# Exploring a nanobody against Staphylococcus aureus EsaC

Target, EsaC: MEVRSGYLRKAEQYNRLEFNLSIALDDVESTAKDVQTAKSSANKDSVSVKGKAPNTLYIEKRNLMKQKLEMLGEDIDKNKESLQKAKGIAGEKASEYFNKAMN

Starting nanobody, numbered sequentially along the chain: QVQLVESGGGSVQAGGSLRLSCAASGSTFTILYMGWFRQAPGKEREGVAALFARSGKTYYANSVKGRFTVSLDNAKNTVYLQMNSLKPEDTALYYCAAFVRRRGLSGSSGFQTYWGQGTQVTVSA

Co-folded model of the target and the binder:
Amino acid sequence: MEVRSGYLRKAEQYNRLEFNLSIALDDVESTAKDVQTAKSSANKDSVSVKGKAPNTLYIEKRNLMKQKLEMLGEDIDKNKESLQKAKGIAGEKASEYFNKAMN
Amino acid sequence: QVQLVESGGGSVQAGGSLRLSCAASGSTFTILYMGWFRQAPGKEREGVAALFARSGKTYYANSVKGRFTVSLDNAKNTVYLQMNSLKPEDTALYYCAAFVRRRGLSGSSGFQTYWGQGTQVTVSA
Repeated sequence: MEVRSGYLRKAEQYNRLEFNLSIALDDVESTAKDVQTAKSSANKDSVSVKGKAPNTLYIEKRNLMKQKLEMLGEDIDKNKESLQKAKGIAGEKASEYFNKAMN
Repeated sequence: QVQLVESGGGSVQAGGSLRLSCAASGSTFTILYMGWFRQAPGKEREGVAALFARSGKTYYANSVKGRFTVSLDNAKNTVYLQMNSLKPEDTALYYCAAFVRRRGLSGSSGFQTYWGQGTQVTVSA
């Protein structure tokens, strides 16, 4: 009884962790969509200027903005991958302990 | 507070079938898994079958594989156990269990396992 109760408790701890990680993944996916929207807006920027060559400072600021958005997108993708991996491990551990509790 | 109400127990002859139901009700909660455990007189409580609500993954004790089927109706927060080809060894008090996340009125939340009172299943030779 106590051995199986201990396994069930472990299974529940990892099931809780997996559940919480799935919620965090939903939040990260929502943020990733927002960053993609911002990147799309930055990529549509026209460099044409009324009768004059584009200002060098303006071009540099726009390129810096695009670079920062790209870096942010990469960081978000890295966080998503880490969360997916952690969720997978938590799910595998929950399954392992639940099988021990049942058998 | 979450309440579990089992139904569907009873007496059958060997080879017969029964279907157990367990409905979860109460304050706002989310089910992580629901399942069935059983205890015969003089024996330890053992797991029978369970289902993870989010993934749909199922688990069965080796002694019931191929004969019992667990299912979950998420809309009704109700787990079912279809028990076929029943044997005298299946005689036991069957308990429903649910692992849930509850959110309190103050916004606090917690994870807790709830148990039903049990429903008797008796299989005669």

All structures and binding effects here are computed predictions that only experiments could confirm.

## F99I

Problem: Phe99, in the binder's CDR3 loop, rests against target Glu12, Asn15 and Arg16. What happens with a branched isoleucine there?

Solution: The variant is a far poorer predicted binder than the starting design, with no reliable placement on the target. Isoleucine is also hydrophobic, so the ring's shape probably matters.

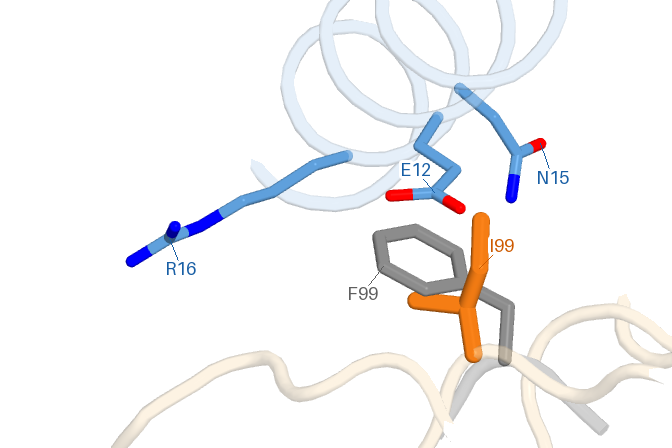
F99I near target Glu12, Asn15 and Arg16, with the old side chain gray, the new one orange and target residues blue. The close-ups each come from a single predicted structure, whose polar contacts are dashed; only those that persist from model to model count as bonds in the text.

## R101K

Problem: Binder Arg101, in CDR3, lies against target Phe19. How does lysine compare?

Solution: Predicted binding is essentially unchanged, and the starting design remains the running best. Lysine also touches Phe19, suggesting that either long side chain can cover the ring.

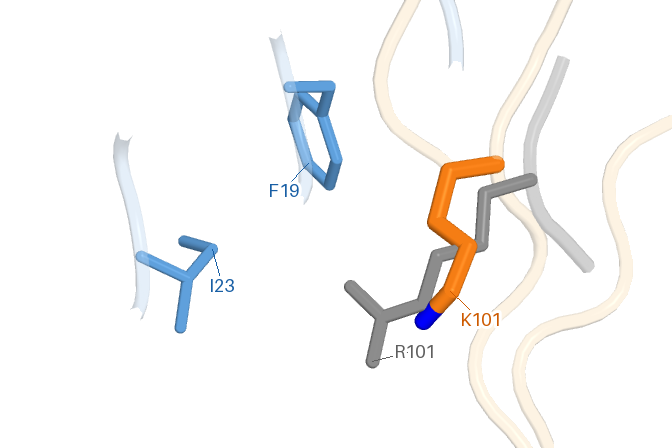
R101K beside target Phe19 and Ile23.

## F99N

Problem: What follows when a small, polar asparagine replaces binder Phe99 against target Glu12, Asn15 and Arg16?

Solution: The modelled interface deteriorates. Asn99 touches only Glu12, probably because it is too small to span the same stretch of helix.

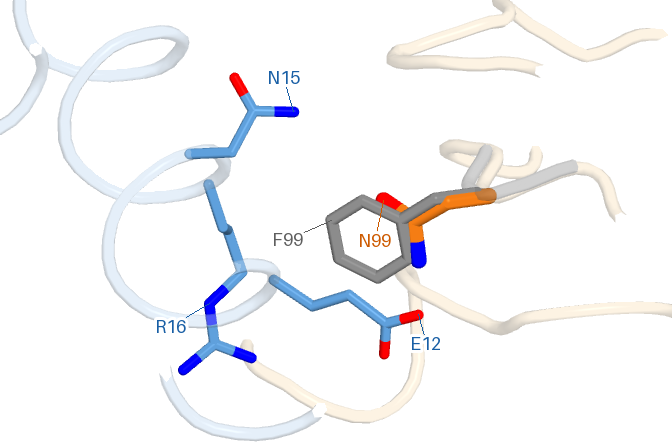
F99N with target Glu12, Asn15 and Arg16.

## L32Y and K57N

Problem: Binder Leu32 in CDR1 contacts target Asn15 and Phe19, while Lys57 in CDR2 hydrogen-bonds to target Ser95. How do tyrosine and asparagine fare in their places?

Solution: The pair is predicted to diminish binding sharply, and the docking becomes uncertain. Tyrosine may crowd the helix or asparagine may fall short of Ser95, but their effects cannot be separated.

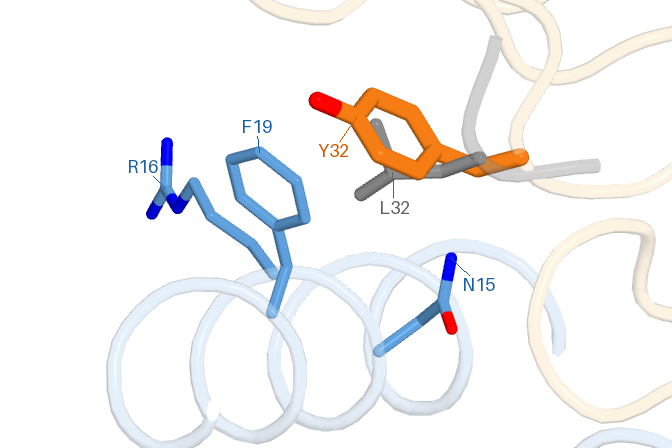
L32Y near target Asn15, Arg16 and Phe19.

## F99Y and T113S

Problem: Binder Phe99 covers target Glu12, Asn15 and Arg16, and Thr113 in CDR3 hydrogen-bonds to that glutamate. What if the first gains a hydroxyl and the second loses a methyl?

Solution: This variant is inferior by the score. Tyr99 keeps Glu12 and Arg16 but loses Asn15, and Ser113 only grazes Glu12. Either loss could be responsible.

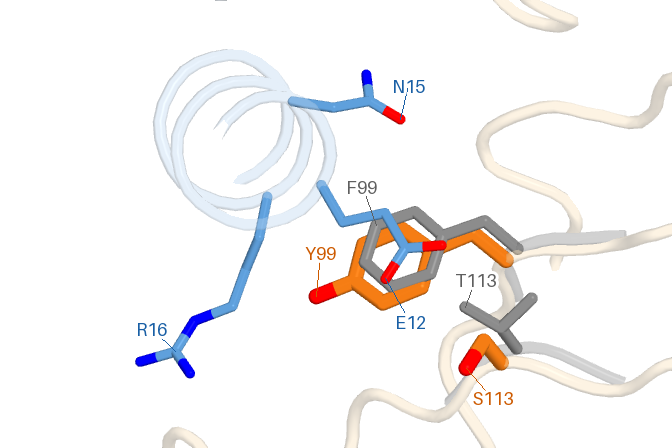
F99Y and T113S with target Glu12, Asn15 and Arg16.

## F111G

Problem: Binder Phe111, in CDR3, leans on target Arg16 and Phe19. What does removing its side chain do?

Solution: The mutation is predicted to impair binding severely, leaving no dependable pose. Glycine likely gives up the aromatic packing and may also loosen the loop.

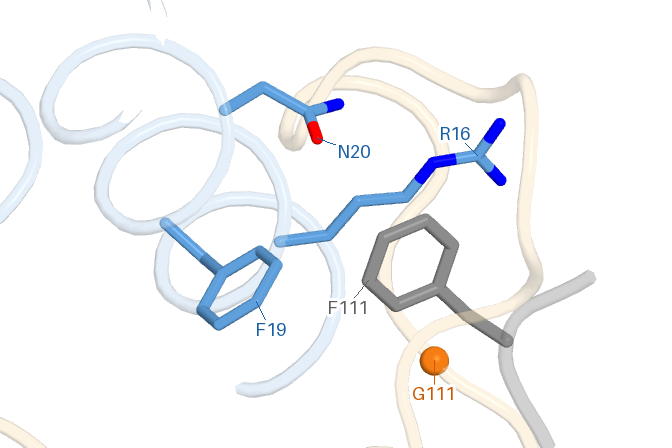
F111G, overlaid on the earlier pose, near target Arg16, Phe19 and Asn20.

## Y33K

Problem: Binder Tyr33, in CDR1, hydrogen-bonds to target Glu12 and touches both it and target Phe98. How does a positively charged lysine compare?

Solution: It makes a much poorer predicted binder, whose contacts are uncertain. Lysine could in principle pair with Glu12, but probably cannot replace a rigid ring that serves a polar and an aromatic partner at once.

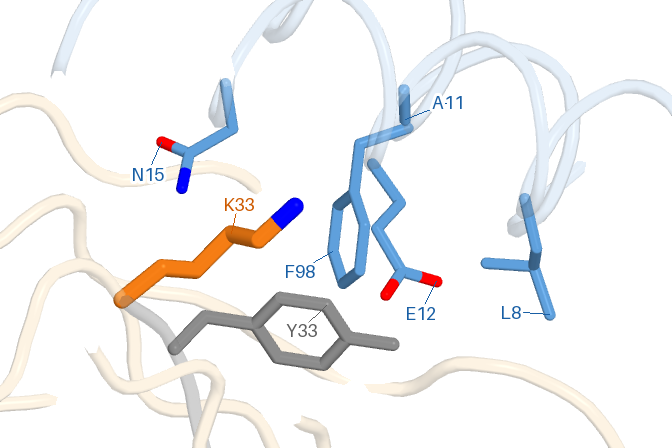
Y33K among target Leu8, Glu12, Asn15 and Phe98.

## T30M and A50L

Problem: Binder Thr30 in CDR1 touches target Phe19, and Ala50 in CDR2 touches target Phe98. What comes of larger hydrophobic residues at both positions?

Solution: The modelled interface deteriorates, and the nanobody's position is unclear. Leucine may overfill the space beside Phe98, although the methionine could also be responsible.

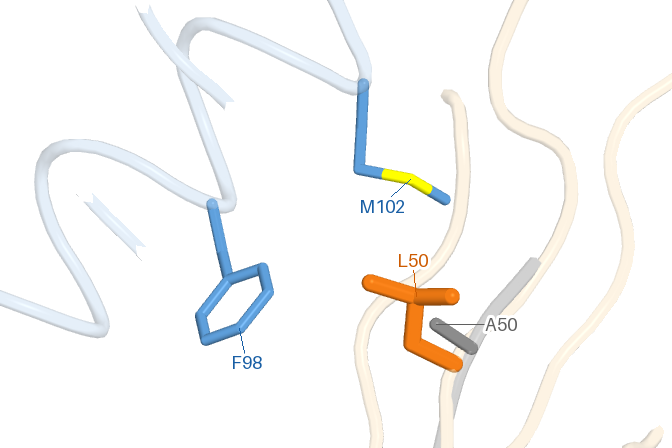
A50L beside target Phe98 and Met102.

## F99W

Problem: How does tryptophan's double ring compare with binder Phe99 against target Glu12, Asn15 and Arg16?

Solution: The variant is far inferior by the score and cannot be placed with confidence. With smaller and larger replacements both losing ground, the site seems to favor phenylalanine's particular size and shape.

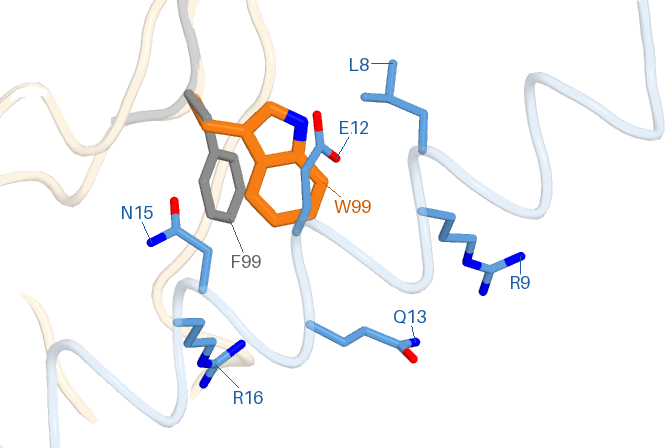
F99W, overlaid on the earlier pose, near target Glu12, Asn15 and Arg16.

## F99L and F111Y

Problem: Binder Phe99 meets target Glu12, Asn15 and Arg16, while binder Phe111 meets target Arg16 and Phe19. What happens when they become leucine and tyrosine?

Solution: Together they are predicted to diminish binding greatly, and no trustworthy pose emerges. Losing Phe99 could be enough, so this says little about Tyr111 alone.

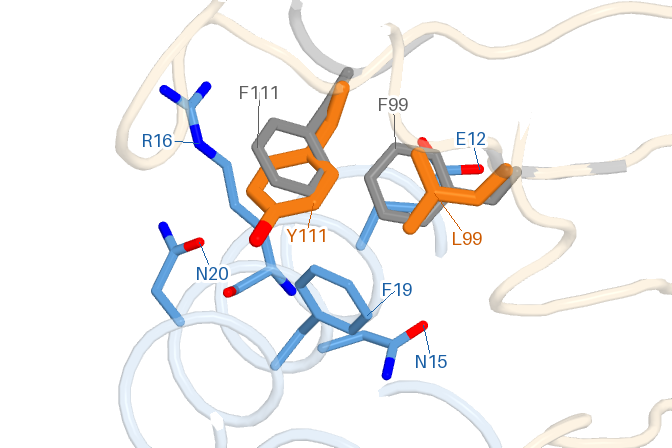
F99L and F111Y, overlaid on the earlier pose, with target Glu12, Arg16 and Phe19.

## Y59W

Problem: Binder Tyr59, in CDR2, hydrogen-bonds to target Ser95 and lies along target Ser95, Phe98 and Asn99. What does tryptophan do here?

Solution: The modelled interface deteriorates greatly, and its geometry becomes uncertain. The wider ring may not fit against this helix.

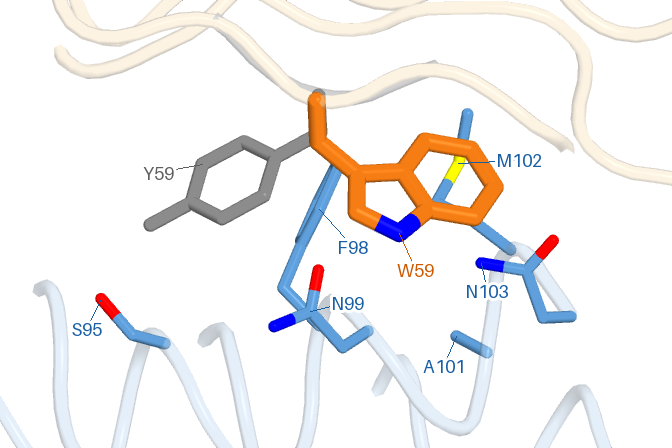
Y59W, overlaid on the earlier pose, beside target Ser95, Phe98 and Asn99.

## F111H

Problem: What if histidine takes the place of binder Phe111 against target Arg16 and Phe19?

Solution: The result is a far poorer predicted binder without a well-defined pose. As with glycine, lost hydrophobic surface is a plausible cause. The starting design is still the running best.

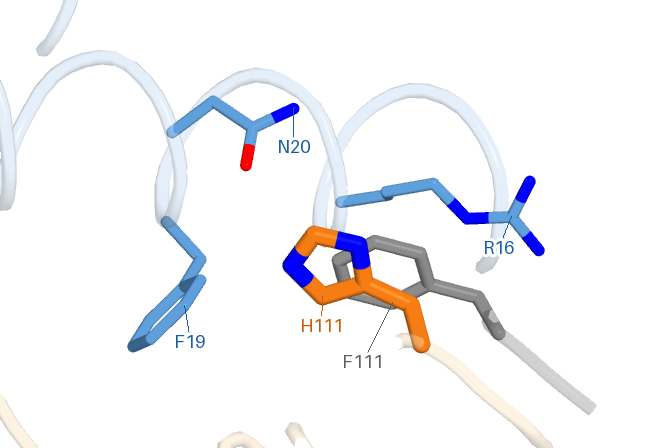
F111H near target Arg16, Phe19 and Asn20.

## R54G and Y59H

Problem: In the binder's CDR2, Arg54 touches target Ser22, while Tyr59 contacts target Ser95, Phe98 and Asn99, hydrogen-bonding to the serine. How do glycine and histidine fare?

Solution: The pair is predicted to improve binding, and both mutations enter the running best. Gly54 makes no lasting contact. His59 stays against Ser95 and Phe98, without the hydrogen bond or the Asn99 contact.

Elsewhere, binder Lys57 now rests against target Ser95, binder Tyr60 gains a backbone hydrogen bond to target Asn103, and binder Phe52 loses target Asn15. Smaller residues may let the nanobody settle differently, but neither mutation can be credited alone.

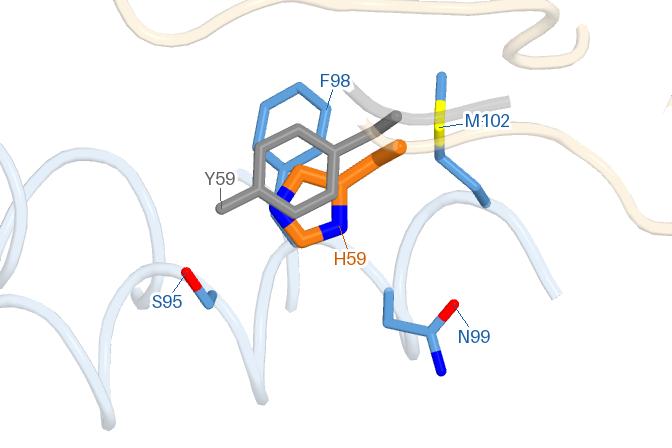
Y59H with target Ser95, Phe98, Asn99 and Met102.

## T113R

Problem: Binder Thr113 hydrogen-bonds to target Glu12. What changes with a long, positively charged arginine?

Solution: The modelled interface improves, and T113R joins R54G and Y59H in the running best. Arg113 forms a salt bridge with Glu12 and reaches target Leu8. Charge pairing and added packing probably both contribute.

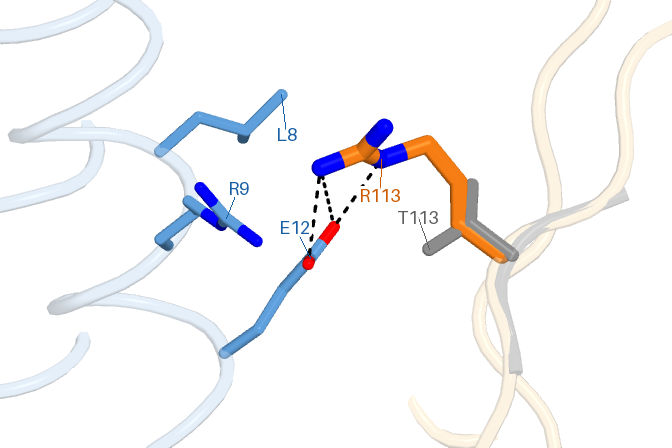
T113R near target Leu8, Arg9 and Glu12.

## K57Y

Problem: In the running best, binder Lys57 lies against target Ser95. How does tyrosine compare?

Solution: The mutation is predicted to impair binding greatly and is not kept. The pose is too uncertain to show why, though a rigid ring may fit poorly where a flexible, charged chain sits.

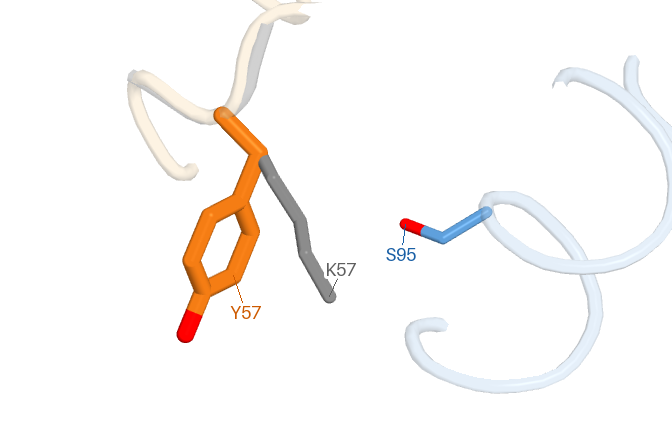
K57Y, overlaid on the earlier pose, beside target Ser95.

## H59S and R113I

Problem: Binder His59 touches target Ser95 and Phe98, while binder Arg113 touches target Leu8 and pairs with target Glu12. What follows from serine and isoleucine there?

Solution: The variant is far inferior by the score and has no reliable docking, so the running best stands. Isoleucine cannot form the salt bridge and serine offers little packing surface; either or both may explain the drop.

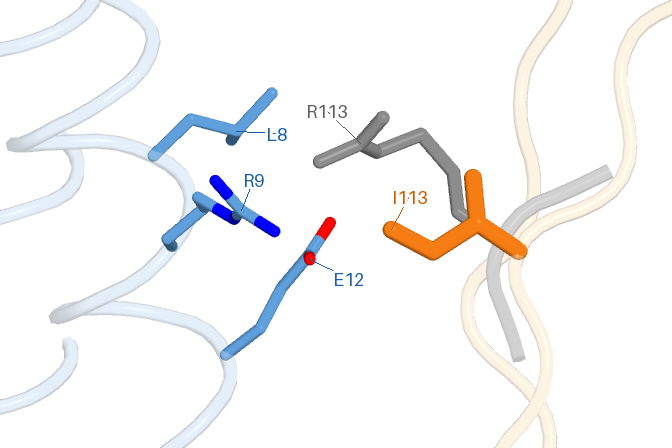
R113I, overlaid on the earlier pose, near target Leu8, Arg9 and Glu12.

## What EsaC wants from a binder

The best design overall carries R54G, Y59H and T113R: QVQLVESGGGSVQAGGSLRLSCAASGSTFTILYMGWFRQAPGKEREGVAALFAGSGKTHYANSVKGRFTVSLDNAKNTVYLQMNSLKPEDTALYYCAAFVRRRGLSGSSGFQRYWGQGTQVTVSA

It is a far better predicted binder than the starting design, with moderate confidence in its modelled interface.

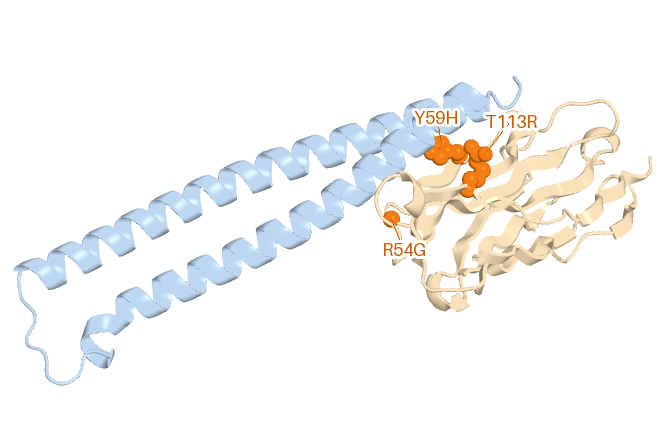
The final complex, with the target pale blue, the binder pale orange and side chains that differ from the start as orange spheres.

Along the target helix from Leu8 to Asn20, the predictions favor phenylalanine at binder positions 99 and 111. In the final model, the first covers target Glu12 and Asn15, and the second covers target Arg16, Phe19 and Asn20. Target Glu12 also takes a hydrogen bond from binder Tyr33 and a salt bridge from binder Arg113. At binder position 101, arginine and lysine serve about equally.

Around target Ser95 and Phe98, the predictions favor keeping the binder's small Ala50 and flexible Lys57, with His59 and Gly54 adopted as a pair. Binder Phe52 adds packing, and framework Tyr60 and Asn62 hydrogen-bond to target Asn103, though no variant tests these three.

The predictions argue against replacing binder Tyr33, Phe99 or Phe111, and against tyrosine at position 57 or tryptophan at 59. Extra bulk at binder positions 30, 32 and 50 also looks unfavorable, but that evidence comes only from paired mutations.